The starting design was an 80-residue helical minibinder, set against a VapC family toxin from a type II toxin-antitoxin system of a Bacillota bacterium. Every structure and binding outcome described here was computed, and none was measured.

Target sequence: MVAVKVIDANIILRFLTNDLPEQANQAASLLQKLEEGMERAWLPDLFLTDIIWVLEGYYQQPRTQIREWITTILSLPGLEFSNKEIALTALDLYVENKIDWSDAFTASQMLAGGIKEIISFDQHFDRVKGVTRIEP

Starting binder: NEERRRRDREEWERIKERVEEIARKAVEEALDKDPRASFFAVMEAARDEIVAQIGVSNPNLMIQVFLVILHIFEEVRRRR

The two are predicted to dock like this:
């Protein structure tokens, strides 16, 4: 673990939307450094959630396009994230099984950790192979 | 609202072929000059050319523009 800076959700969003060109250019410069390995930054789980929520809700982007962008961002060598494999699996659940992001991420964590049961009233978890939903 | 979504779809349909053509030329030129060019540097150059020639500023359309650039970059890089 060597990241010494946090990258905020608005850096990614400013780049993708280009709605403030000067800030979009600054964001692009940082992303280029992350791509080249010249900079390291940590993207917290909650900020990734914020990015996805804004892209889907505010910008009305299809989940398949959101998956493409998040996969591209997570592939940057200088970008640190808690567990990129868990996030990639969660993106597939989010897109293919139509499970909201927080539940998809949780289900992916369960699968990776061998945790098979979830106490939940949300029937959407029934869509995840390897996860068994039980009610209290 | 529904009217804005319709206008966005109509604008995208009007420009999407030009966006693809401009993006492909920009990506190919950048990779011809520097086969190791950074993805984000190539994307920025293609974006600037598209904005200069077409004048797109709508954030929702810009996200679609960037997706077109991404797909073209991956295609061109793969062939090389």
């Amino acid at each position: 673990m060597v990241a010494v800076k946090v990258i905020d959700a608005n850096i990614i969003l400013r780049f993708l939307t280009n709605d403030l060109p000067e800030q979009a250019n600054q964001a692009a410069s940082l992303l280029q450094k992350l791509e080249e390995g010249m900079e390291r930054a940590w993207l917290p789980d909650l900020f990734l959630t914020d990015i996805i929520w804004v892209l889907e809700g505010y910008y009305q982007q299809p989940r398949t396009q959101i998956r493409e962008w998040i996969t591209t961002i997570l592939s940057l060598p200088g970008l640190e994230f808690s567990n990129k494999e868990i996030a990639l699996t969660a993106l597939d659940l989010y897109v293919e099984n139509k499970i909201d992001w927080s539940d998809a991420f949780t289900a992916s964590q369960m699968l990776a950790g061998g945790i098979k049961e979830i106490i939940s009233f949300d029937q959407h978890f029934d869509r995840v192979k390897g996860v068994t939903r039980i009610e209290p | 609202n529904e009217e804005r979504r319709r206008r966005d779809r109509e604008e995208w349909e009007r420009i999407k072929e030009r966006v693809e053509e401009i993006a492909r030329k920009a990506v190919e030129e950048a990779l011809d000059k520097d086969p190791r060019a950074s993805f984000f540097a190539v994307m920025e150059a293609a974006r600037d050319e598209i904005v200069a020639q077409i004048g797109v500023s709508n954030p929702n359309l810009m996200i679609q523009v960037f997706l077109v650039i991404l797909h073209i970059f991956e295609e061109v890089r793969r062939r090389r």

The binder faced the target with its second and third helices. Its Phe40 lay against target Phe15, Leu31, Gln32, Glu35 and Leu76, while its Met43 and Phe66 both reached target Phe15 and Trp69. Binder Ile63 met target Leu16, Thr17, Tyr59 and Gln61. Hydrogen bonds ran from binder Ser38 to target Glu35, from binder Arg47 to target Asn18 and Asn25, and from binder His71 to target Glu68.

Each step edited the binder and compared the result with the template, meaning the best design so far.

## Step 1: Met43Tyr/Ile63Trp

With Met43Tyr/Ile63Trp, predicted binding went down sharply. The variant could not be placed reliably, so its contacts were unknown. Both edits put large rings where smaller side chains already touched the target, making crowding a plausible cause. The starting design remained the template.

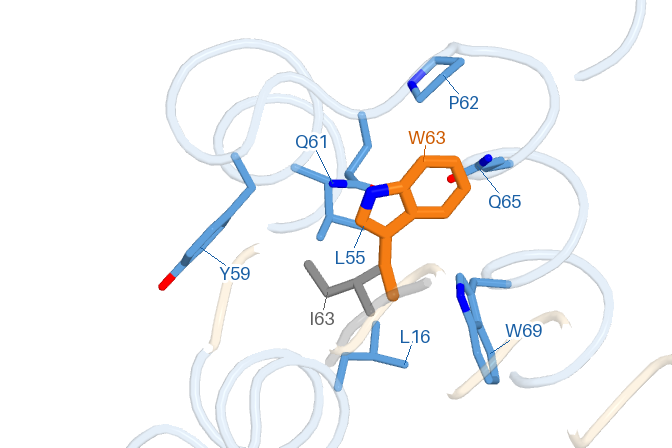
Ile63Trp overlaid on the template's pose near target Leu16, Tyr59 and Trp69, with the old side chain gray, the new one orange and target residues blue. Only one of the repeated predictions is pictured each time, with dashes for its possible hydrogen bonds; a bond that most other predictions lack is treated as absent in the text.

## Step 2: Phe39Tyr/Glu44Gln

Applied to this binder, Phe39Tyr/Glu44Gln was predicted to be detrimental to binding. Binder Tyr39 kept the backbone hydrogen bond to target Glu35 and added contact with Trp69. Binder Gln44 rested on target Ala28, which the glutamate had only grazed. These added contacts did not explain the decline, and the pair was dropped.

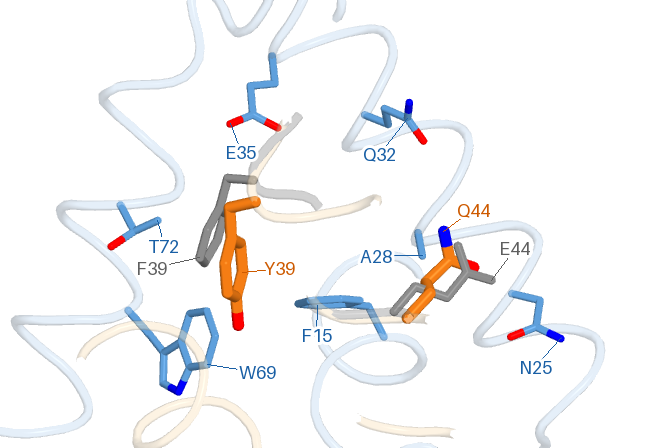
Phe39Tyr/Glu44Gln with target Asn25, Ala28, Glu35 and Trp69.

## Step 3: Asn60Gln/Leu67Arg

Predicted affinity for Asn60Gln/Leu67Arg was severely compromised, and the template stood. Binder Asn60 had touched target Tyr59, and binder Leu67 had lain against target Gln65 and Glu68. Arginine might seem a natural partner for that glutamate, but no dependable complex emerged, perhaps because the side chain was too long.

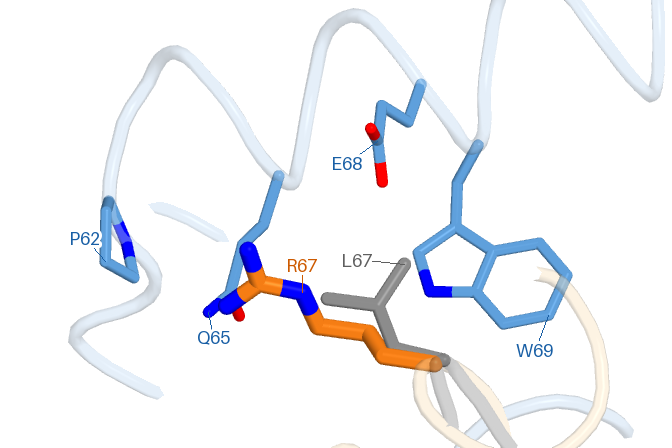
Leu67Arg overlaid on the template's pose near target Gln65, Glu68 and Trp69.

## Step 4: Phe39His/Leu70Lys

Under Phe39His/Leu70Lys, modelled affinity moved far downward. Binder Phe39 had bonded to target Glu35 through its backbone, and binder Leu70 had just brushed target Thr72. The variant's placement was uncertain, though losing hydrophobic character at the edge of the interface may have mattered. Neither edit was kept.

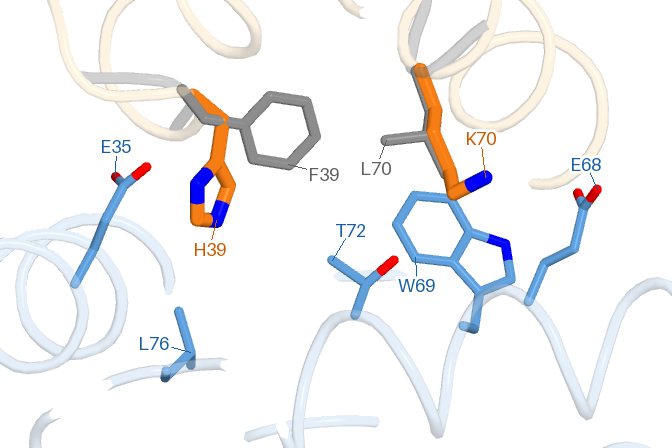
Phe39His/Leu70Lys overlaid on the template's pose near target Glu35, Trp69 and Thr72.

## Step 5: Glu44Asp/Met62Asn

Against Glu44Asp/Met62Asn, the template was predicted to remain much the better binder. Its Met62 had rested against target Asn18, and its Glu44 had grazed target Asn25 and Ala28. The shorter replacements may have fallen out of reach, but there was no trustworthy pose in which to check.

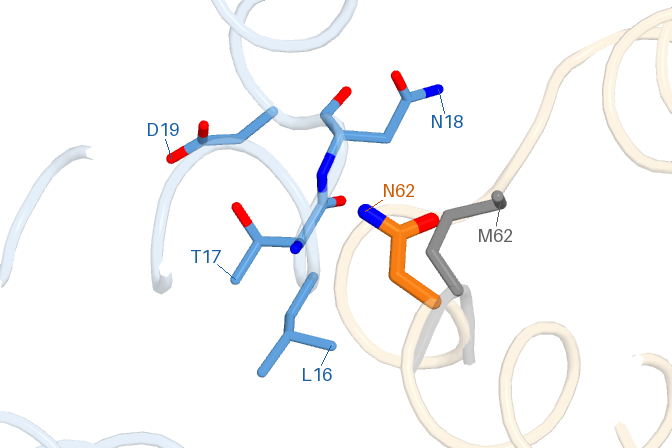
Met62Asn overlaid on the template's pose near target Thr17, Asn18 and Asp19.

## Step 6: Phe40His/Leu70Thr

With Phe40His/Leu70Thr, predicted binding fell steeply, and the pair was discarded. No clear binding mode remained. Binder Phe40 had occupied the greasy patch formed by target Phe15, Leu31 and Leu76, which probably suits the more polar histidine poorly. Losing binder Leu70 could also have contributed.

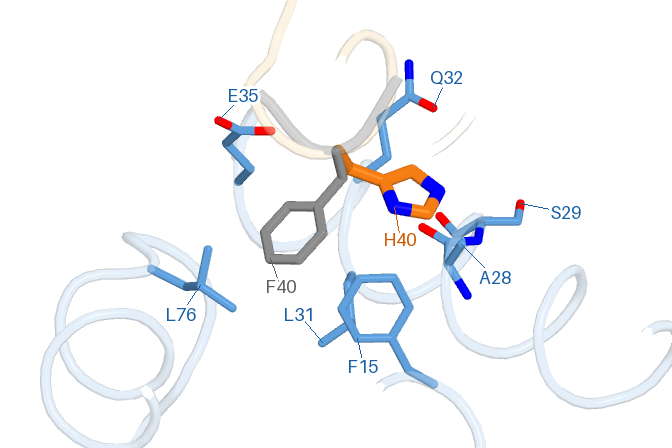
Phe40His overlaid on the template's pose near target Phe15, Leu31 and Leu76.

## Step 7: Asn60Phe/Phe66Ala

Applied to this binder, Asn60Phe/Phe66Ala was predicted to be highly beneficial, and the variant became the template. Where asparagine had touched only target Tyr59, binder Phe60 lay against both Tyr58 and Tyr59, giving those rings an aromatic partner. Binder Ala66 kept contact with target Trp69 but gave up Phe15 and Leu16.

Elsewhere, binder Arg47 gained a hydrogen bond to the backbone of target Phe15, and binder Glu44 gained one to target Asn25, while the binder's backbone bonds to target Glu35 disappeared. Removing a bulky ring may have let the helices settle differently, although the effects of the two edits could not be separated.

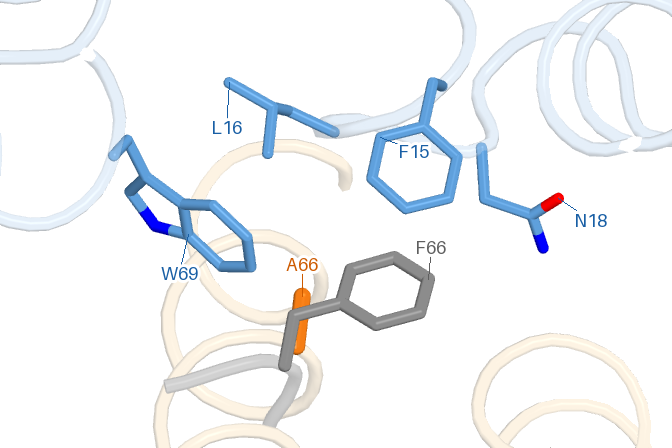
Phe66Ala with target Phe15, Leu16 and Trp69.

## Step 8: Ala41Gly/Leu67Asn

Predicted affinity for Ala41Gly/Leu67Asn was improved, and both edits were carried forward. Binder Leu67 had leaned on target Gln65, Glu68 and Trp69, whereas asparagine formed hydrogen bonds with target Gln61, Gln65 and Trp69. An amide can both donate and accept such bonds, which probably suited this polar spot. Binder Gly41, like the alanine, only skimmed target Gln32, and its share in the gain was unknown.

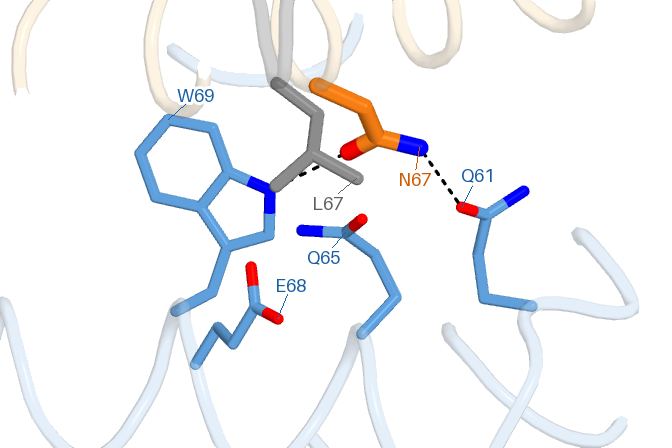
Leu67Asn with target Gln61, Gln65, Glu68 and Trp69.

## Step 9: Lys25Arg/Ile63Val

Under Lys25Arg/Ile63Val, computed affinity hardly moved, so the template stayed. Binder position 25 made no lasting contact either way. Binder Val63 kept target Gln61 and exchanged Leu16 for Thr17 and Tyr59, suggesting that a slightly smaller branched hydrophobic residue could serve here.

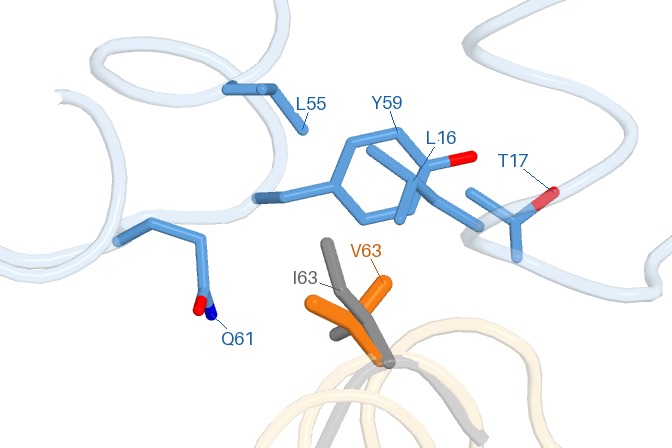
Ile63Val with target Leu16, Thr17, Tyr59 and Gln61.

## Step 10: Phe39Lys/Pro59Val

Set against Phe39Lys/Pro59Val, the template was expected to be the better binder and was retained. Binder Lys39 preserved the backbone bond to target Glu35, back since step 8, but lost the ring's contact with target Trp69. Binder Val59 touched target Thr17 as well as Asp19. Binder Arg47 also lost its bond to target Phe15, leaving several possible causes.

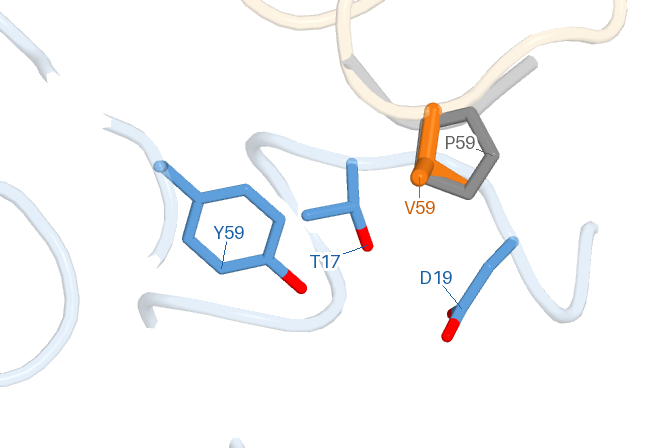
Pro59Val with target Thr17, Asp19 and Tyr59.

## Step 11: Ser38Ala/Asp48Asn

With Ser38Ala/Asp48Asn, predicted binding stayed about level, and the edits were not kept. Binder Ala38 lost the serine's hydrogen bond to target Glu35 but nestled against Gln32, Glu35 and Glu36. A regained backbone bond from binder Phe40 to target Glu35 may have compensated. Binder position 48 stayed at the fringe of target Asn25.

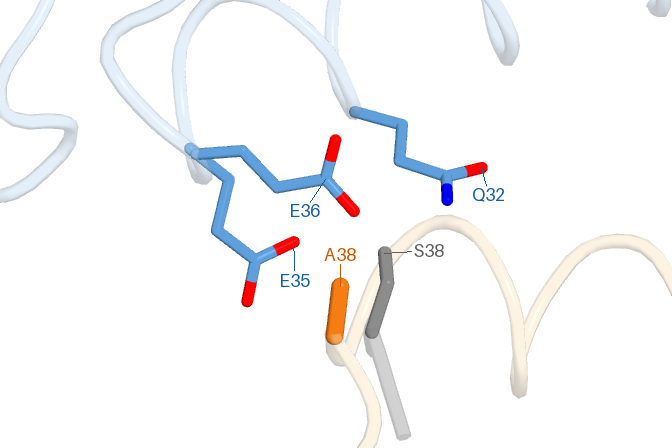
Ser38Ala with target Gln32, Glu35 and Glu36.

## Step 12: Phe40His/Arg47Ile

Applied to the template, Phe40His/Arg47Ile was predicted to be very detrimental and was rejected. The variant found no reliable position. Histidine again replaced the ring on the hydrophobic patch, and an isoleucine side chain could not supply binder Arg47's hydrogen bonds to target Asn25 and the Phe15 backbone. Either loss might have been enough.

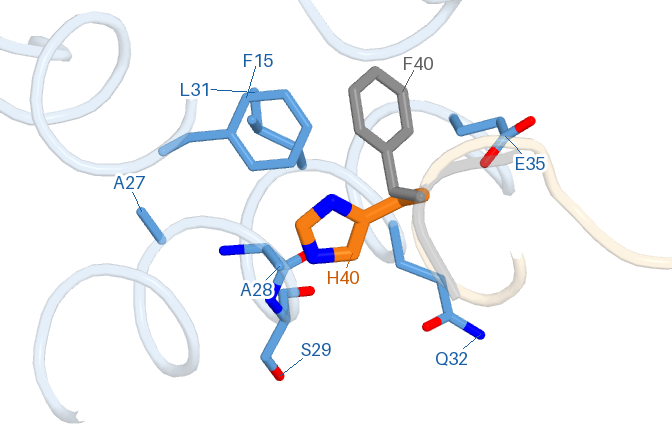
Phe40His overlaid on the template's pose near target Phe15, Leu31 and Gln32.

## Step 13: Met43Ala/Gln64Leu

Predicted affinity for Met43Ala/Gln64Leu was essentially unaltered, and the template stood. Binder Ala43 scarcely reached target Phe15, on which the methionine had rested, and binder position 64 stayed in glancing contact with target Gln61. The methionine therefore seemed dispensable, despite lying in the interface.

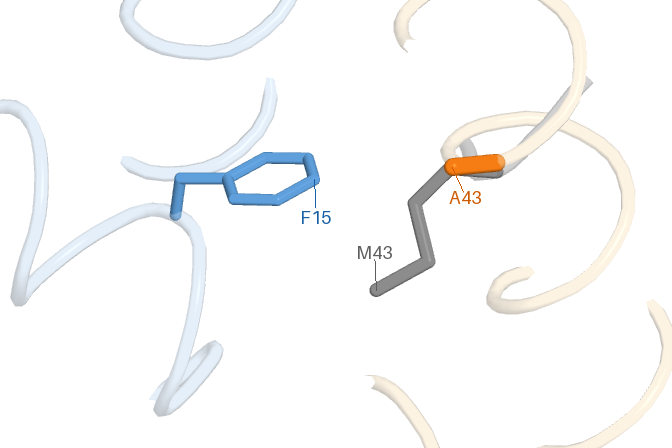
Met43Ala beside target Phe15.

## Step 14: Met43Ala/Glu44Lys

Under Met43Ala/Glu44Lys, modelled affinity moved upward, giving a new template. Binder Ala43 again drew back from target Phe15, and binder Lys44 touched target Asn25 and Ala28 as the glutamate had. Binder Ser38 switched its hydrogen bond from target Glu35 to Gln32, but that had also happened in step 13.

The comparison pointed toward the lysine without strictly isolating it. A positive charge might suit a target face bearing several acidic residues, but no salt bridge appeared, and the contacts did not explain the gain.

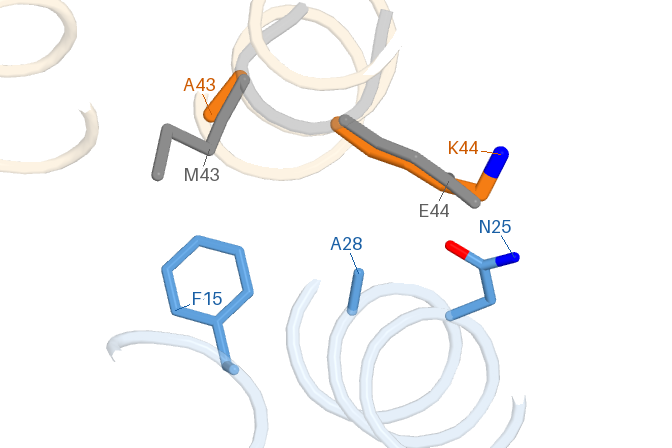
Met43Ala/Glu44Lys with target Phe15, Asn25 and Ala28.

## Step 15: Phe40Tyr/Leu70Val

Faced with Phe40Tyr/Leu70Val, the template remained the better predicted binder. Binder Tyr40 kept most of the phenylalanine's partners but lost target Thr72, and binder Val70 kept target Trp69 but lost Glu68. A hydroxyl in a greasy patch, the shorter reach of valine, or both could have been responsible.

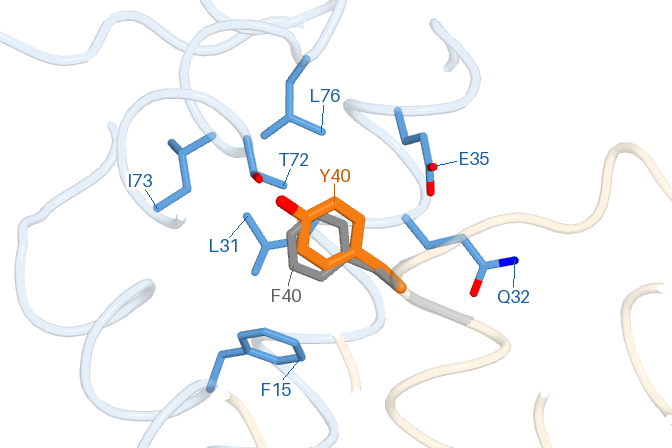
Phe40Tyr with target Phe15, Leu31, Thr72 and Leu76.

## Step 16: Phe40Gln/Phe60Tyr

With Phe40Gln/Phe60Tyr, predicted binding dropped a long way, and the pair was set aside. The variant's pose was unresolved. Glutamine probably made a poor substitute for a ring against target Phe15, Leu31 and Leu76, and any effect of the added hydroxyl near target Tyr58 and Tyr59 could not be read separately.

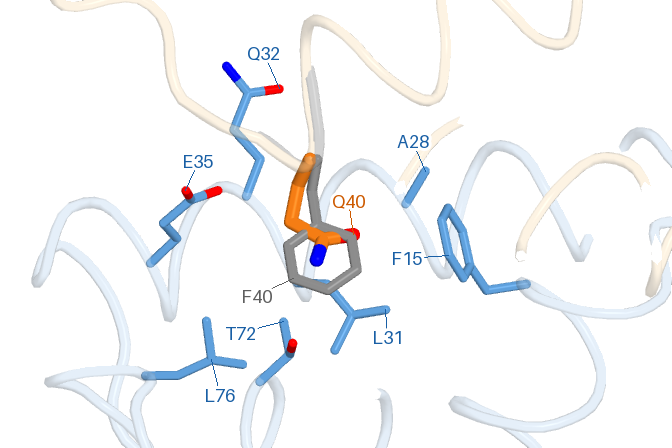
Phe40Gln overlaid on the template's pose near target Phe15, Leu31 and Leu76.

## Step 17: Arg5Lys/Asn67Thr

Applied to this binder, Arg5Lys/Asn67Thr was predicted to be roughly neutral and was not adopted. Binder Thr67 kept the hydrogen bond to target Trp69 but lost those to Gln61 and Gln65. New bonds, including one from binder Gln64 to target Gln61, may have offset this. Binder position 5 only brushed target Gln60 throughout.

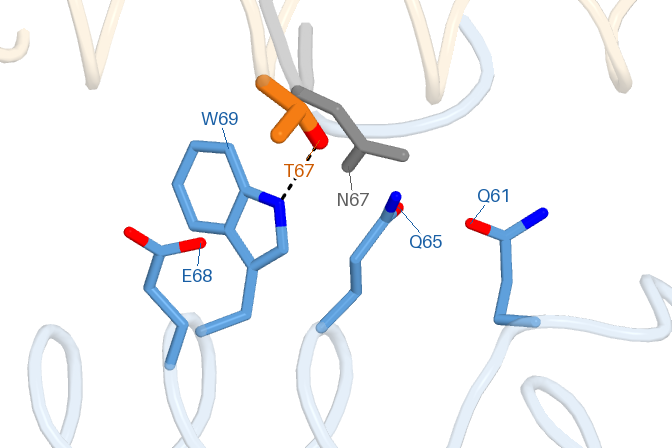
Asn67Thr with target Gln61, Gln65 and Trp69.

## Step 18: Phe40Ile/Ile63Pro

Predicted affinity for Phe40Ile/Ile63Pro was badly compromised, leaving the template in place. Binder Ile40 gained target Ala28 but no longer reached Thr72 or Leu76, and binder Pro63 lost target Leu16 and Tyr59. Both hydrophobic sites were thus less fully covered, and proline may also have disturbed the third helix.

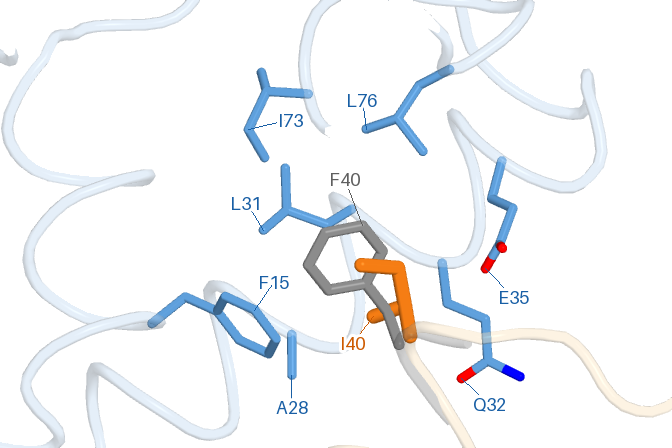
Phe40Ile with target Phe15, Ala28, Leu31 and Leu76.

## Step 19: Pro59Gln/Ile63Glu

Under Pro59Gln/Ile63Glu, computed affinity moved steeply downward, and neither edit was kept. Binder Pro59 had touched target Asp19, and binder Ile63 had sat among target Leu16, Thr17, Tyr59 and Gln61. Burying a negative charge there would probably be costly, though the variant gave no credible complex to inspect.

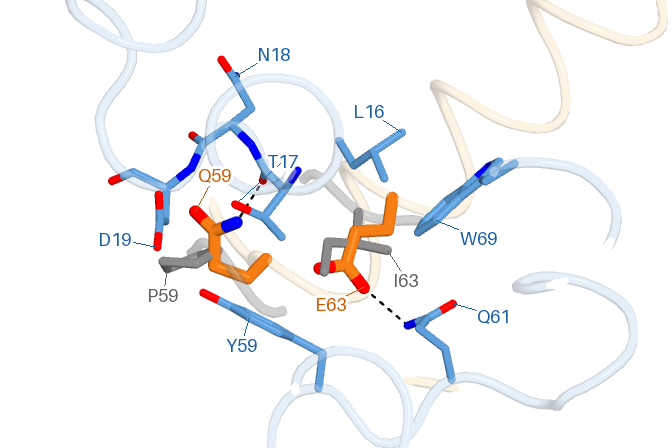
Pro59Gln/Ile63Glu overlaid on the template's pose near target Leu16, Asp19 and Tyr59.

## The final design

The best design came from step 14 and carried Ala41Gly/Met43Ala/Glu44Lys/Asn60Phe/Phe66Ala/Leu67Asn. It was predicted to bind far better than the starting design, with a confidently modelled interface.

Final binder: NEERRRRDREEWERIKERVEEIARKAVEEALDKDPRASFFGVAKAARDEIVAQIGVSNPFLMIQVANVILHIFEEVRRRR

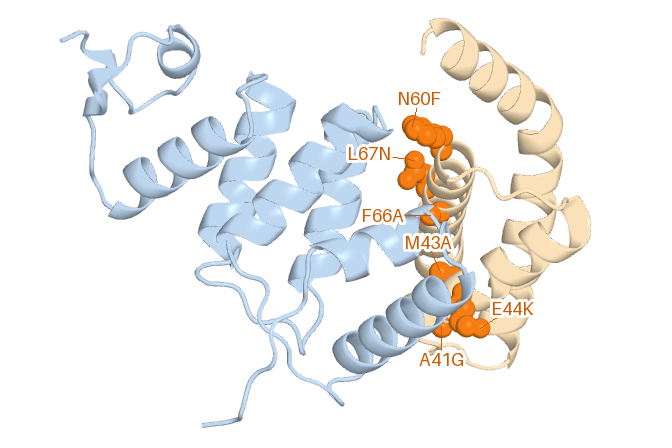
The final complex, with the target pale blue, the binder pale orange and side chains that differ from the start as orange spheres.

## What this target wants

The predictions favored two hydrophobic anchors on the binder. One was phenylalanine at position 40, against target Phe15, Leu31 and Leu76. The other was isoleucine or valine at 63, near target Thr17, Tyr59 and Gln61. They also favored Phe60 beside target Tyr58 and Tyr59, together with a small Ala66, and a compact polar residue at 67 able to hydrogen bond with target Trp69. Around these, the best binder paired Ala43 with Lys44 and retained Phe39, Arg47, Met62 and Leu70.

The predictions disfavored every variant that replaced binder Phe40, Phe39 or Leu70, as well as those with arginine at 67 or a bulky, charged or helix-breaking residue at 63. Because edits always came in pairs, these preferences are inferences, firmest where several different pairs agreed, as at positions 40 and 63.